Interviewer: The target is a nucleotide-binding universal stress protein of the UspA family, from Alicyclobacillus.

Target sequence: MKKVLFATDGSAPSEKAGRVVRSLLDARPDVEVVILYVTPIPPYPAETMVTEAVFRAEEEFARELEATSRSWFAGYEDRIRFRNLRGVPVRVICDLAEAEGVDLIVVGRRGRGALNHLLMGSVSQGVLDHAKVPVLVVP

Starting binder: SDEDEDRIRELLELLFAVLIKLSNEDDVRILLQVPFSDDPNDVVRVELSVTPDGDMSVSARRYSRRRRR

Folding the sequences together gives this model.
Amino acid sequence: MKKVLFATDGSAPSEKAGRVVRSLLDARPDVEVVILYVTPIPPYPAETMVTEAVFRAEEEFARELEATSRSWFAGYEDRIRFRNLRGVPVRVICDLAEAEGVDLIVVGRRGRGALNHLLMGSVSQGVLDHAKVPVLVVP
Amino acid sequence: SDEDEDRIRELLELLFAVLIKLSNEDDVRILLQVPFSDDPNDVVRVELSVTPDGDMSVSARRYSRRRRR
């Protein structure tokens, strides 16, 4: 195992997943991690325009998330890359895993959202349903 | 295949070591899904848990992702 794709949305469940990934880095000196944040494409009515303020807010959020997620791996900076891509999260995660030739996808069980009852989130379930490489889900 | 089995075993051994280290304060649970054959819909799902008391549980289930007819 040499390359791990860690998909995160910065939430507490993904921080728990980050601790598992950090322990993989501790255990294996040859492992590299790609941190991925997917900026979701929101559904827009045909008449609605996305403003520059919305794009700036999304960029600022992604920069803050990068800083936060990189901080989970302090000491391992030379083995970490960060990617921010726009799209449907399940599709982006699975496509990037193939493009990067990763050996493992790591996701938290749930991401951001109001659902608080220990159910599998739509992203983690979608990745489990579509990935072609090993998937690790951290509750 | 023997190659797939070896890769799964190596990954599980690594994950058990990681979970034992992380279980100091809380129950730790993970779900690992791995490909089982050349069919991409043919997978094994392994649930791993370790408690702070050191109790460990493993369950594995072969699973097909194909739609039913």

Designer: Every structure and binding outcome here is a computed prediction, not a measurement.

Interviewer: What do the binder substitutions L22Y and L31F do?

Designer: Helix residue L22 rests on target V20, while strand residue L31 touches target L128 and shares a backbone hydrogen bond with V137. Computed binding goes down. Y22 adds target R19, and F31 keeps the backbone bond but trades L128 for P139. Either ring may be too bulky.

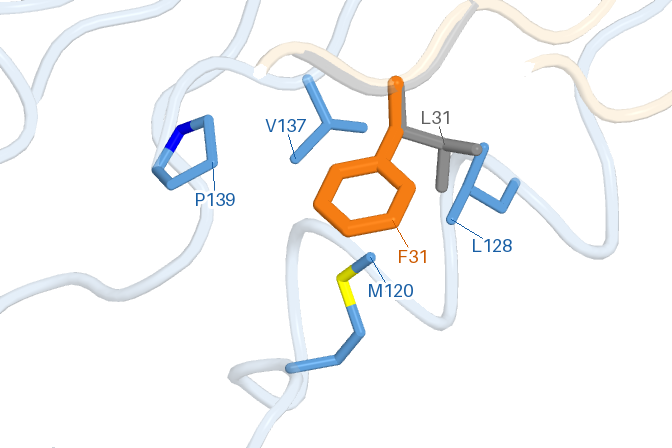
L31F near target M120, L128, V137 and P139, with the old side chain gray, the new one orange and target residues blue. Only one of the repeated predictions is pictured each time, with dashes for its possible hydrogen bonds; the discussion ignores those that don't recur across predictions.

Interviewer: How about V18T, L22M and R65N?

Designer: V18 and L22 meet target S23 and V20. Loop residue R65 hydrogen-bonds to the target backbone at L128, D129 and A131. This mutant is predicted to bind worse. The helix contacts survive, but N65 loses those bonds, probably for lack of reach.

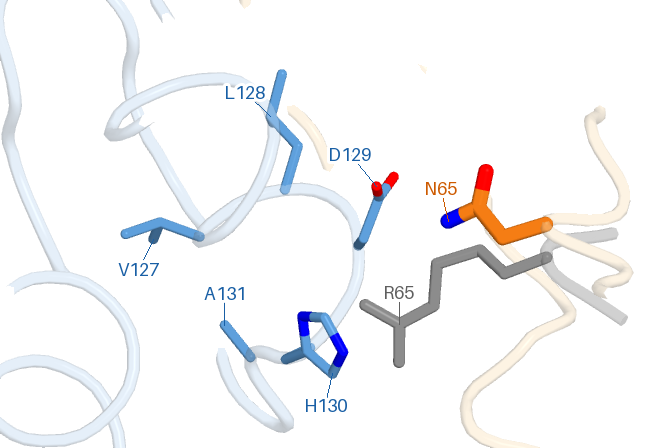
R65N beside target residues V127 to A131.

Interviewer: And R29L with R65Y?

Designer: Strand residue R29 lies near the like-charged target R109, and R65 holds the target backbone. Predicted affinity falls. L29 finds target P139, but Y65 only grazes L128 and D129. The lost hydrogen bonds may outweigh any relief from repulsion.

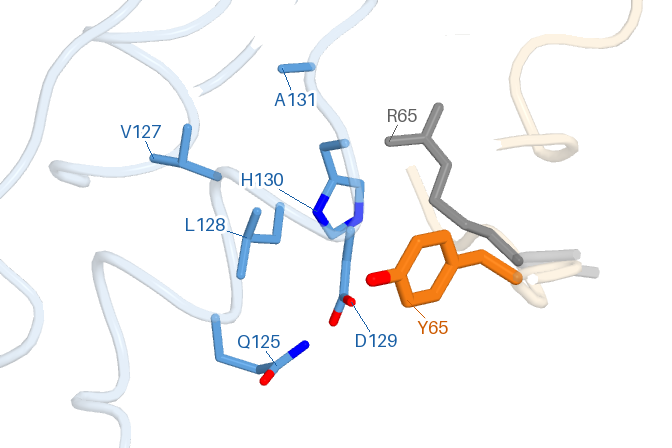
R65Y near target L128, D129, H130 and A131.

Interviewer: What happens with K21R and R29K?

Designer: Helix residue K21 has no regular partner, and R29 neighbors target R109. Computed binding is about level, so the starting binder remains the current lead. R21 brushes target D26 and K29 meets P139. Both substitutions preserve charge, which may be why little changes.

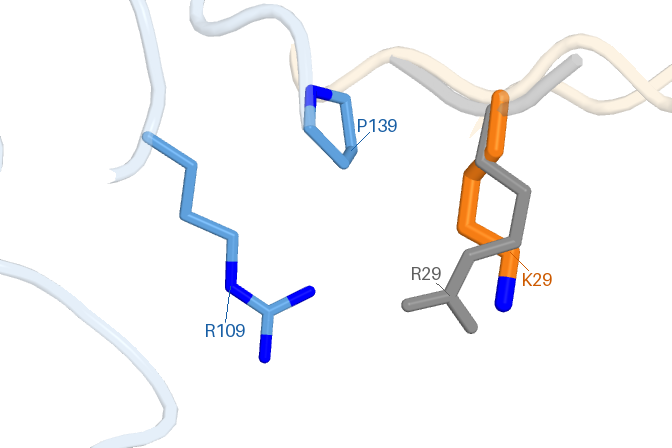
R29K with target R109 and P139.

Interviewer: What about L32Q and R45L?

Designer: L32, in the first strand, sits against target L136; R45, in the second, skims Q125, L128 and D129. The predicted loss is large, and no reliable bound arrangement emerges. Putting polar glutamine on a hydrophobic patch is a plausible cause, though R45L may contribute.

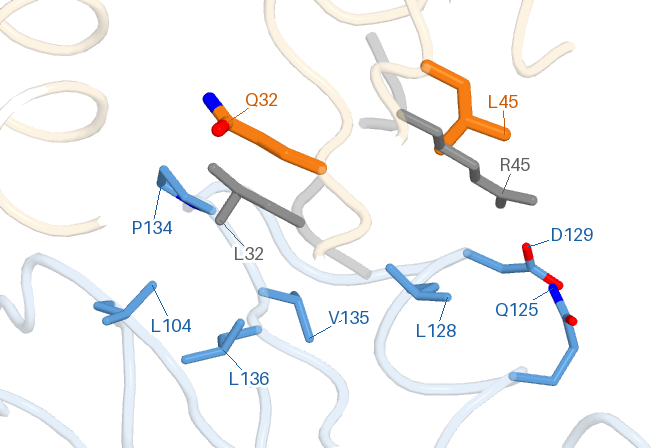
L32Q and R45L near target Q125, L128, D129 and L136.

Interviewer: How do L15N, L22V and L31I fare?

Designer: These leucines touch target L136, V20 and L128, respectively. By the model, the mutant is far less likely to bind. With no trustworthy complex to inspect, I can only suspect the cost of burying asparagine, or a poorer fit for the two beta-branched residues.

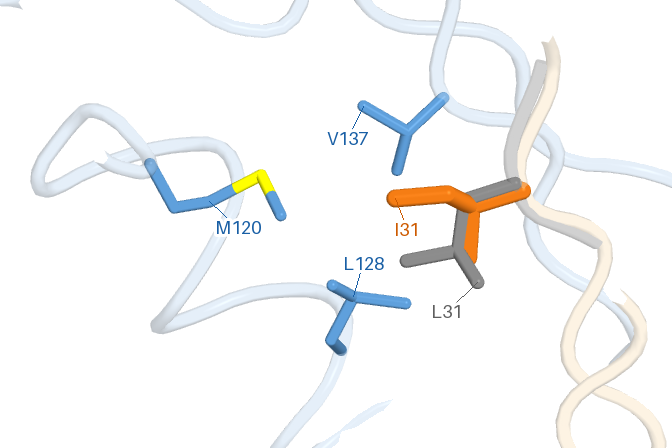
L31I with target M120, L128 and V137.

Interviewer: And E10D, L14G and R65K?

Designer: On the helix, E10 forms a salt bridge with target R28, and L14 covers L24 and R28. R65 bonds to the target backbone. Computed binding drops. D10 and K65 preserve the bridge and bonds, but G14 scarcely reaches its partners. Glycine probably leaves a gap and may loosen the helix.

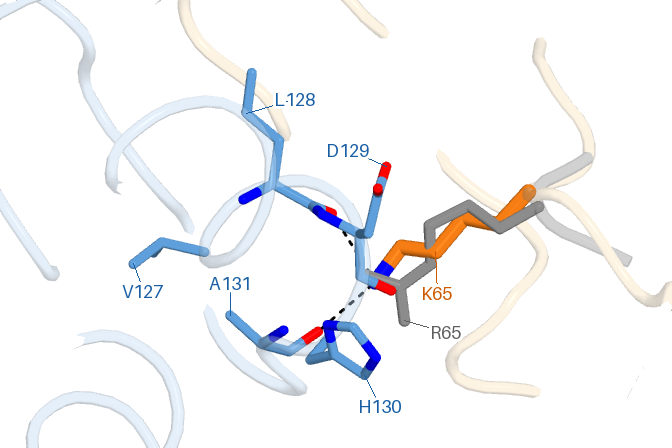
R65K alongside target V127 to A131.

Interviewer: What comes of L14D with Q33H?

Designer: L14 lies on target L24 and R28, while strand residue Q33 hydrogen-bonds to the backbones of target L128 and V135. Predicted affinity falls steeply. H33 keeps those bonds; D14 gains a salt bridge to R28 but leaves L24. A charge pair may be poor compensation for hydrophobic packing.

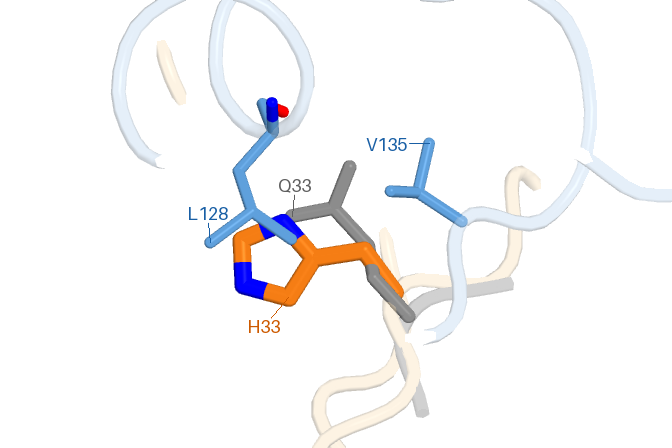
Q33H with target L128 and V135.

Interviewer: What about E10W and R45V?

Designer: E10 pairs with target R28, and R45 lightly touches Q125, L128 and D129. The result is a predicted loss. W10 lies against target K2, R28 and V31 without the salt bridge, and V45 has no lasting contact. The extra packing may not repay the lost charges.

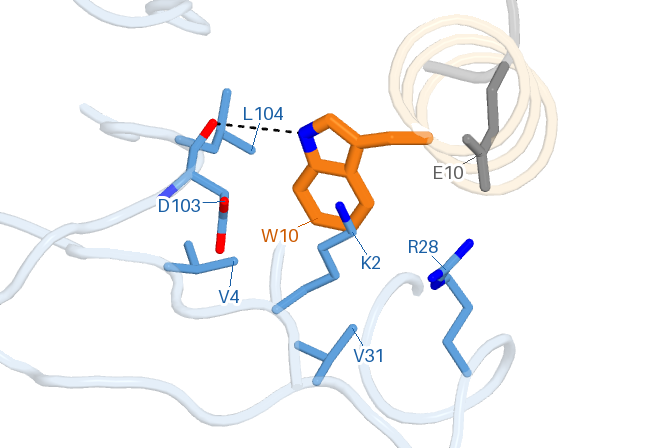
E10W near target K2, R28 and V31.

Interviewer: And L14M, L22A and R65L?

Designer: L14 contacts target L24 and R28, L22 contacts V20, and R65 bonds to the target backbone. Computed binding goes down. M14 adds target M1, but A22 leaves V20 and leucine cannot make arginine's side-chain hydrogen bonds. Either loss could be responsible.

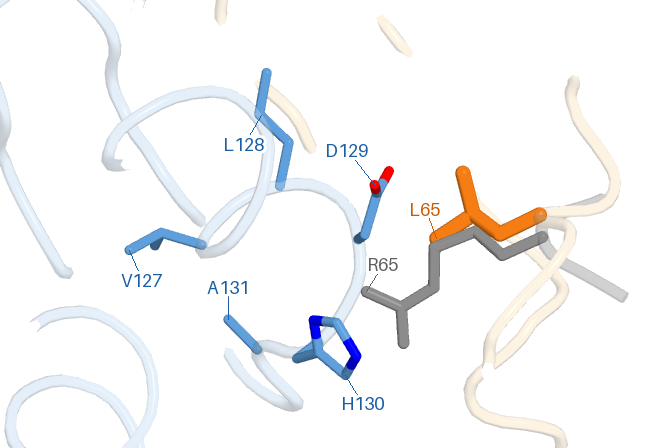
R65L beside target V127 to A131.

Interviewer: What do I30V and D39N give?

Designer: Strand residue I30 rests on target L136, and loop residue D39 has no regular partner. Predicted affinity rises, making this the current lead. V30 touches both L136 and V138, and binder V18 picks up target L24. The smaller side chain may seat better, but its effect cannot be separated from that of D39N.

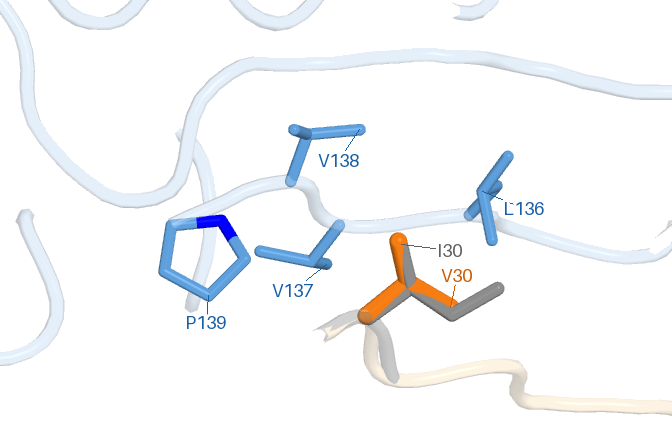
I30V with target L136, V137, V138 and P139.

Interviewer: From there, what about L11M, L22Q and P35W?

Designer: Helix residue L11 touches target P134, L22 now meets V20 and S23, and strand residue P35 covers V133 and P134. This mutant is predicted to bind much worse. M11 keeps its contact, Q22 swaps V20 for hydrogen bonds to target R19 and S23, and W35 spreads onto A131 and K132. Losing leucine's packing or proline's rigidity may outweigh these additions.

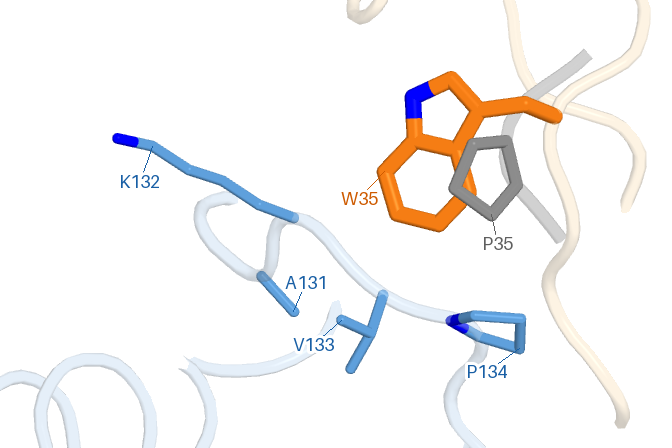
P35W against target A131 to P134.

Interviewer: And L22F, Q33R and R45L?

Designer: L22 meets target V20 and S23, Q33 bonds to L128 and V135, and R45 grazes the region around L128. Computed binding goes down sharply, leaving no dependable complex. The larger residues at 22 and 33 might crowd the interface, but that is conjecture.

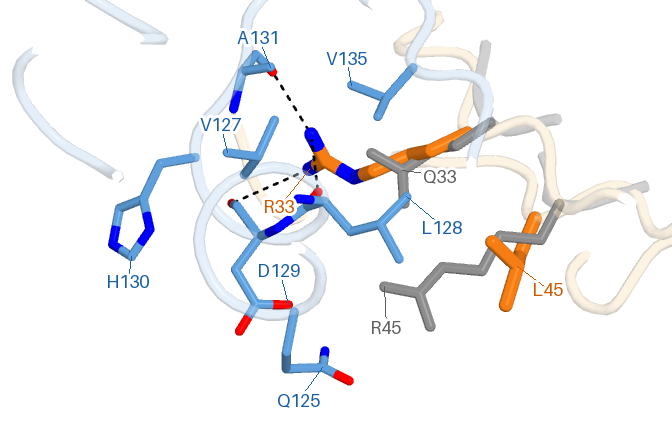
Q33R and R45L near target Q125, L128, D129 and V135.

Interviewer: How do A17E, R29S and P40H turn out?

Designer: Helix residue A17 and loop residue P40 lack regular partners, while R29 just brushes target P139. There is a predicted gain, so all three join the current lead. E17 forms a salt bridge with target R28, H40 meets K132, and S29 still brushes P139. Either new contact may help.

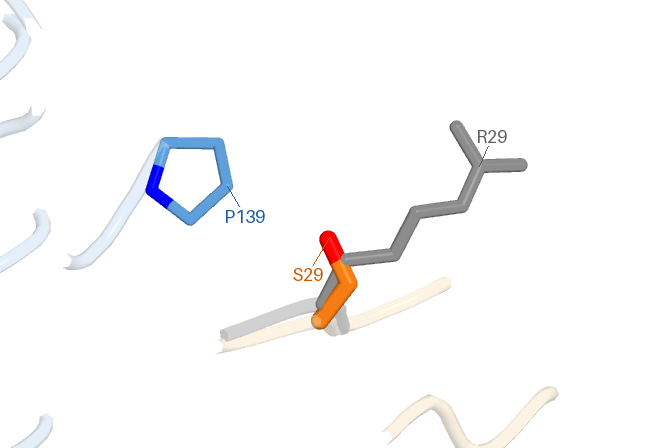
R29S beside target P139.

Interviewer: What about L31P, P35V and R66I?

Designer: L31 pairs with the backbone of target V137, P35 covers K132 to P134, and loop residue R66 has no consistent contact. Predicted affinity falls a long way. The binder shifts: V35 bonds to target V135, but the V137 bond disappears and binder Q33 leaves L128. Proline has no backbone amide hydrogen, so it probably disrupts strand pairing.

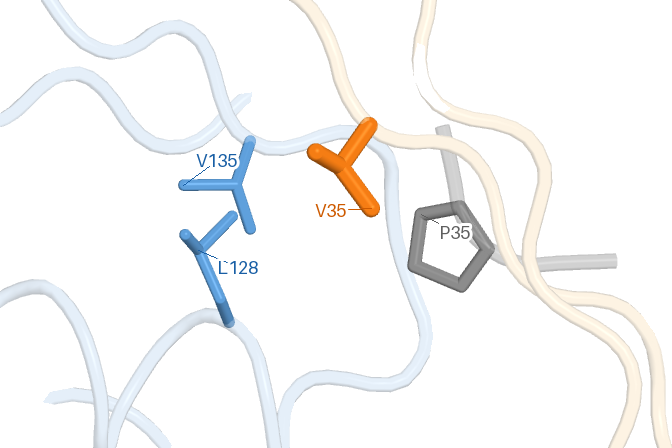
P35V near target L128 and V135, with the old binder overlaid on the new pose.

Interviewer: And E17D with R65V?

Designer: E17 bridges to target R28, and R65 bonds to the target backbone. The model makes this mutant less likely to bind. Both interactions vanish, probably because aspartate is too short and valine is nonpolar. Binder R67 takes over bonds to target D129 and A131, apparently without making up the difference.

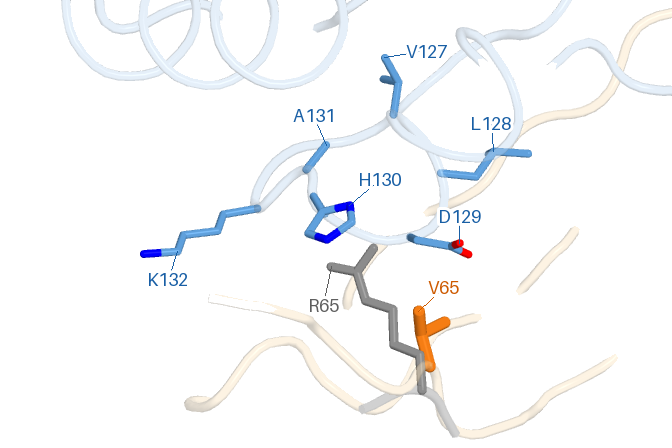
R65V alongside target V127 to K132.

Interviewer: What follows from L22V, P35L and R65Q?

Designer: L22 touches target V20 and S23, P35 spans K132 to P134, and R65 holds the target backbone. Computed binding declines. Of those partners, V22 retains only V20 and L35 only K132, while Q65 bonds to L128 alone. Thinner contact at any of these sites could explain it.

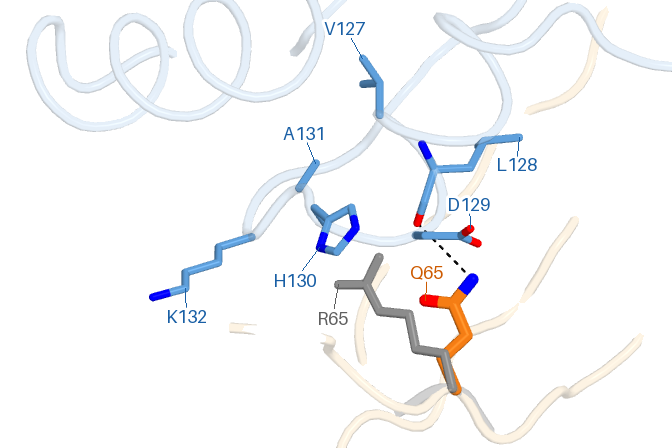
R65Q near target V127 to K132.

Interviewer: How about L15V, E17M and L22N?

Designer: L15 rests on target L136, E17 pairs with R28, and L22 meets V20 and S23. It is a predicted loss. V15 keeps L136, but M17 gives up the salt bridge, and N22 leaves V20 while hydrogen-bonding to S23. That bond seems too little compensation.

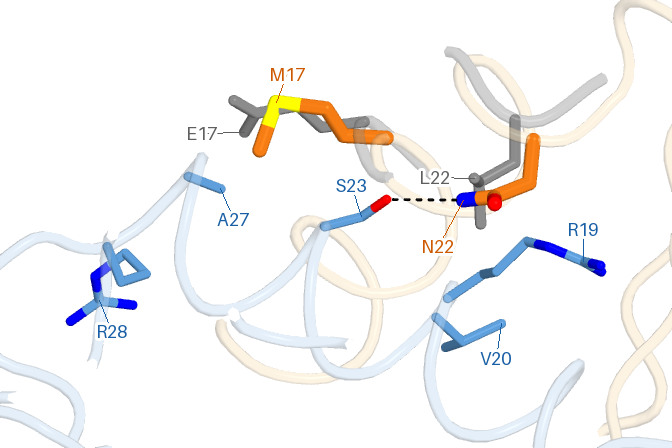
L22N and E17M with target V20, S23, A27 and R28.

Interviewer: And V18I, N24K and F36L?

Designer: V18 touches target S23 and L24; helix residue N24 and loop residue F36 have no regular partners. This mutant is predicted to bind better and becomes the current lead. I18 keeps the same neighbors, and K24 and L36 gain none, so the contacts don't explain it. Isoleucine may simply fill the space more fully.

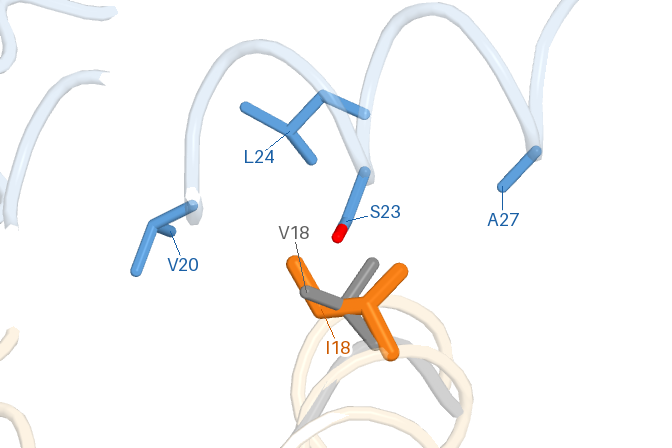
V18I near target V20, S23, L24 and A27.

Interviewer: Which design is best overall?

Designer: That one, carrying A17E, V18I, N24K, R29S, I30V, F36L, D39N and P40H. Its computed binding is far above the starting binder's, and its interface is predicted with confidence.

Final binder: SDEDEDRIRELLELLFEILIKLSKEDDVSVLLQVPLSDNHNDVVRVELSVTPDGDMSVSARRYSRRRRR

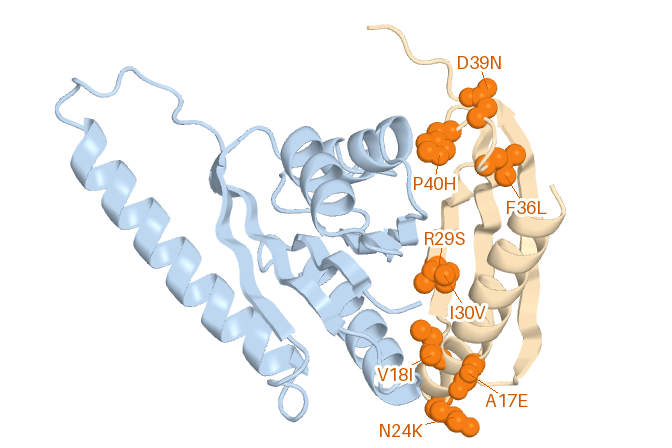
The final complex, with the target pale blue, the binder pale orange and side chains that differ from the start as orange spheres.

Interviewer: What does this target want from a binder?

Designer: The substitutions come in groups, so individual preferences are inferences. The predictions favor a helix with aliphatic side chains at 11, 14, 15, 18 and 22, covering target V20, S23, L24, P134 and L136, with glutamate at binder position 17 reaching target R28.

They also favor a strand whose backbone at 31 and 33 pairs with target V137 and V135. Nonpolar residues at binder 30, 32 and 34 and proline at 35 supply the packing, while glutamine at 33 bonds to target L128. In the loops, histidine at 40 meets target K132, and arginine at 65 reaches the backbone of target L128, D129 and A131.

The predictions argue against glycine or polar residues at the hydrophobic positions, proline at 31, aromatic rings at 22, 31 or 35, and uncharged replacements at 65. New contacts tend to accompany a predicted gain when this core stays largely intact.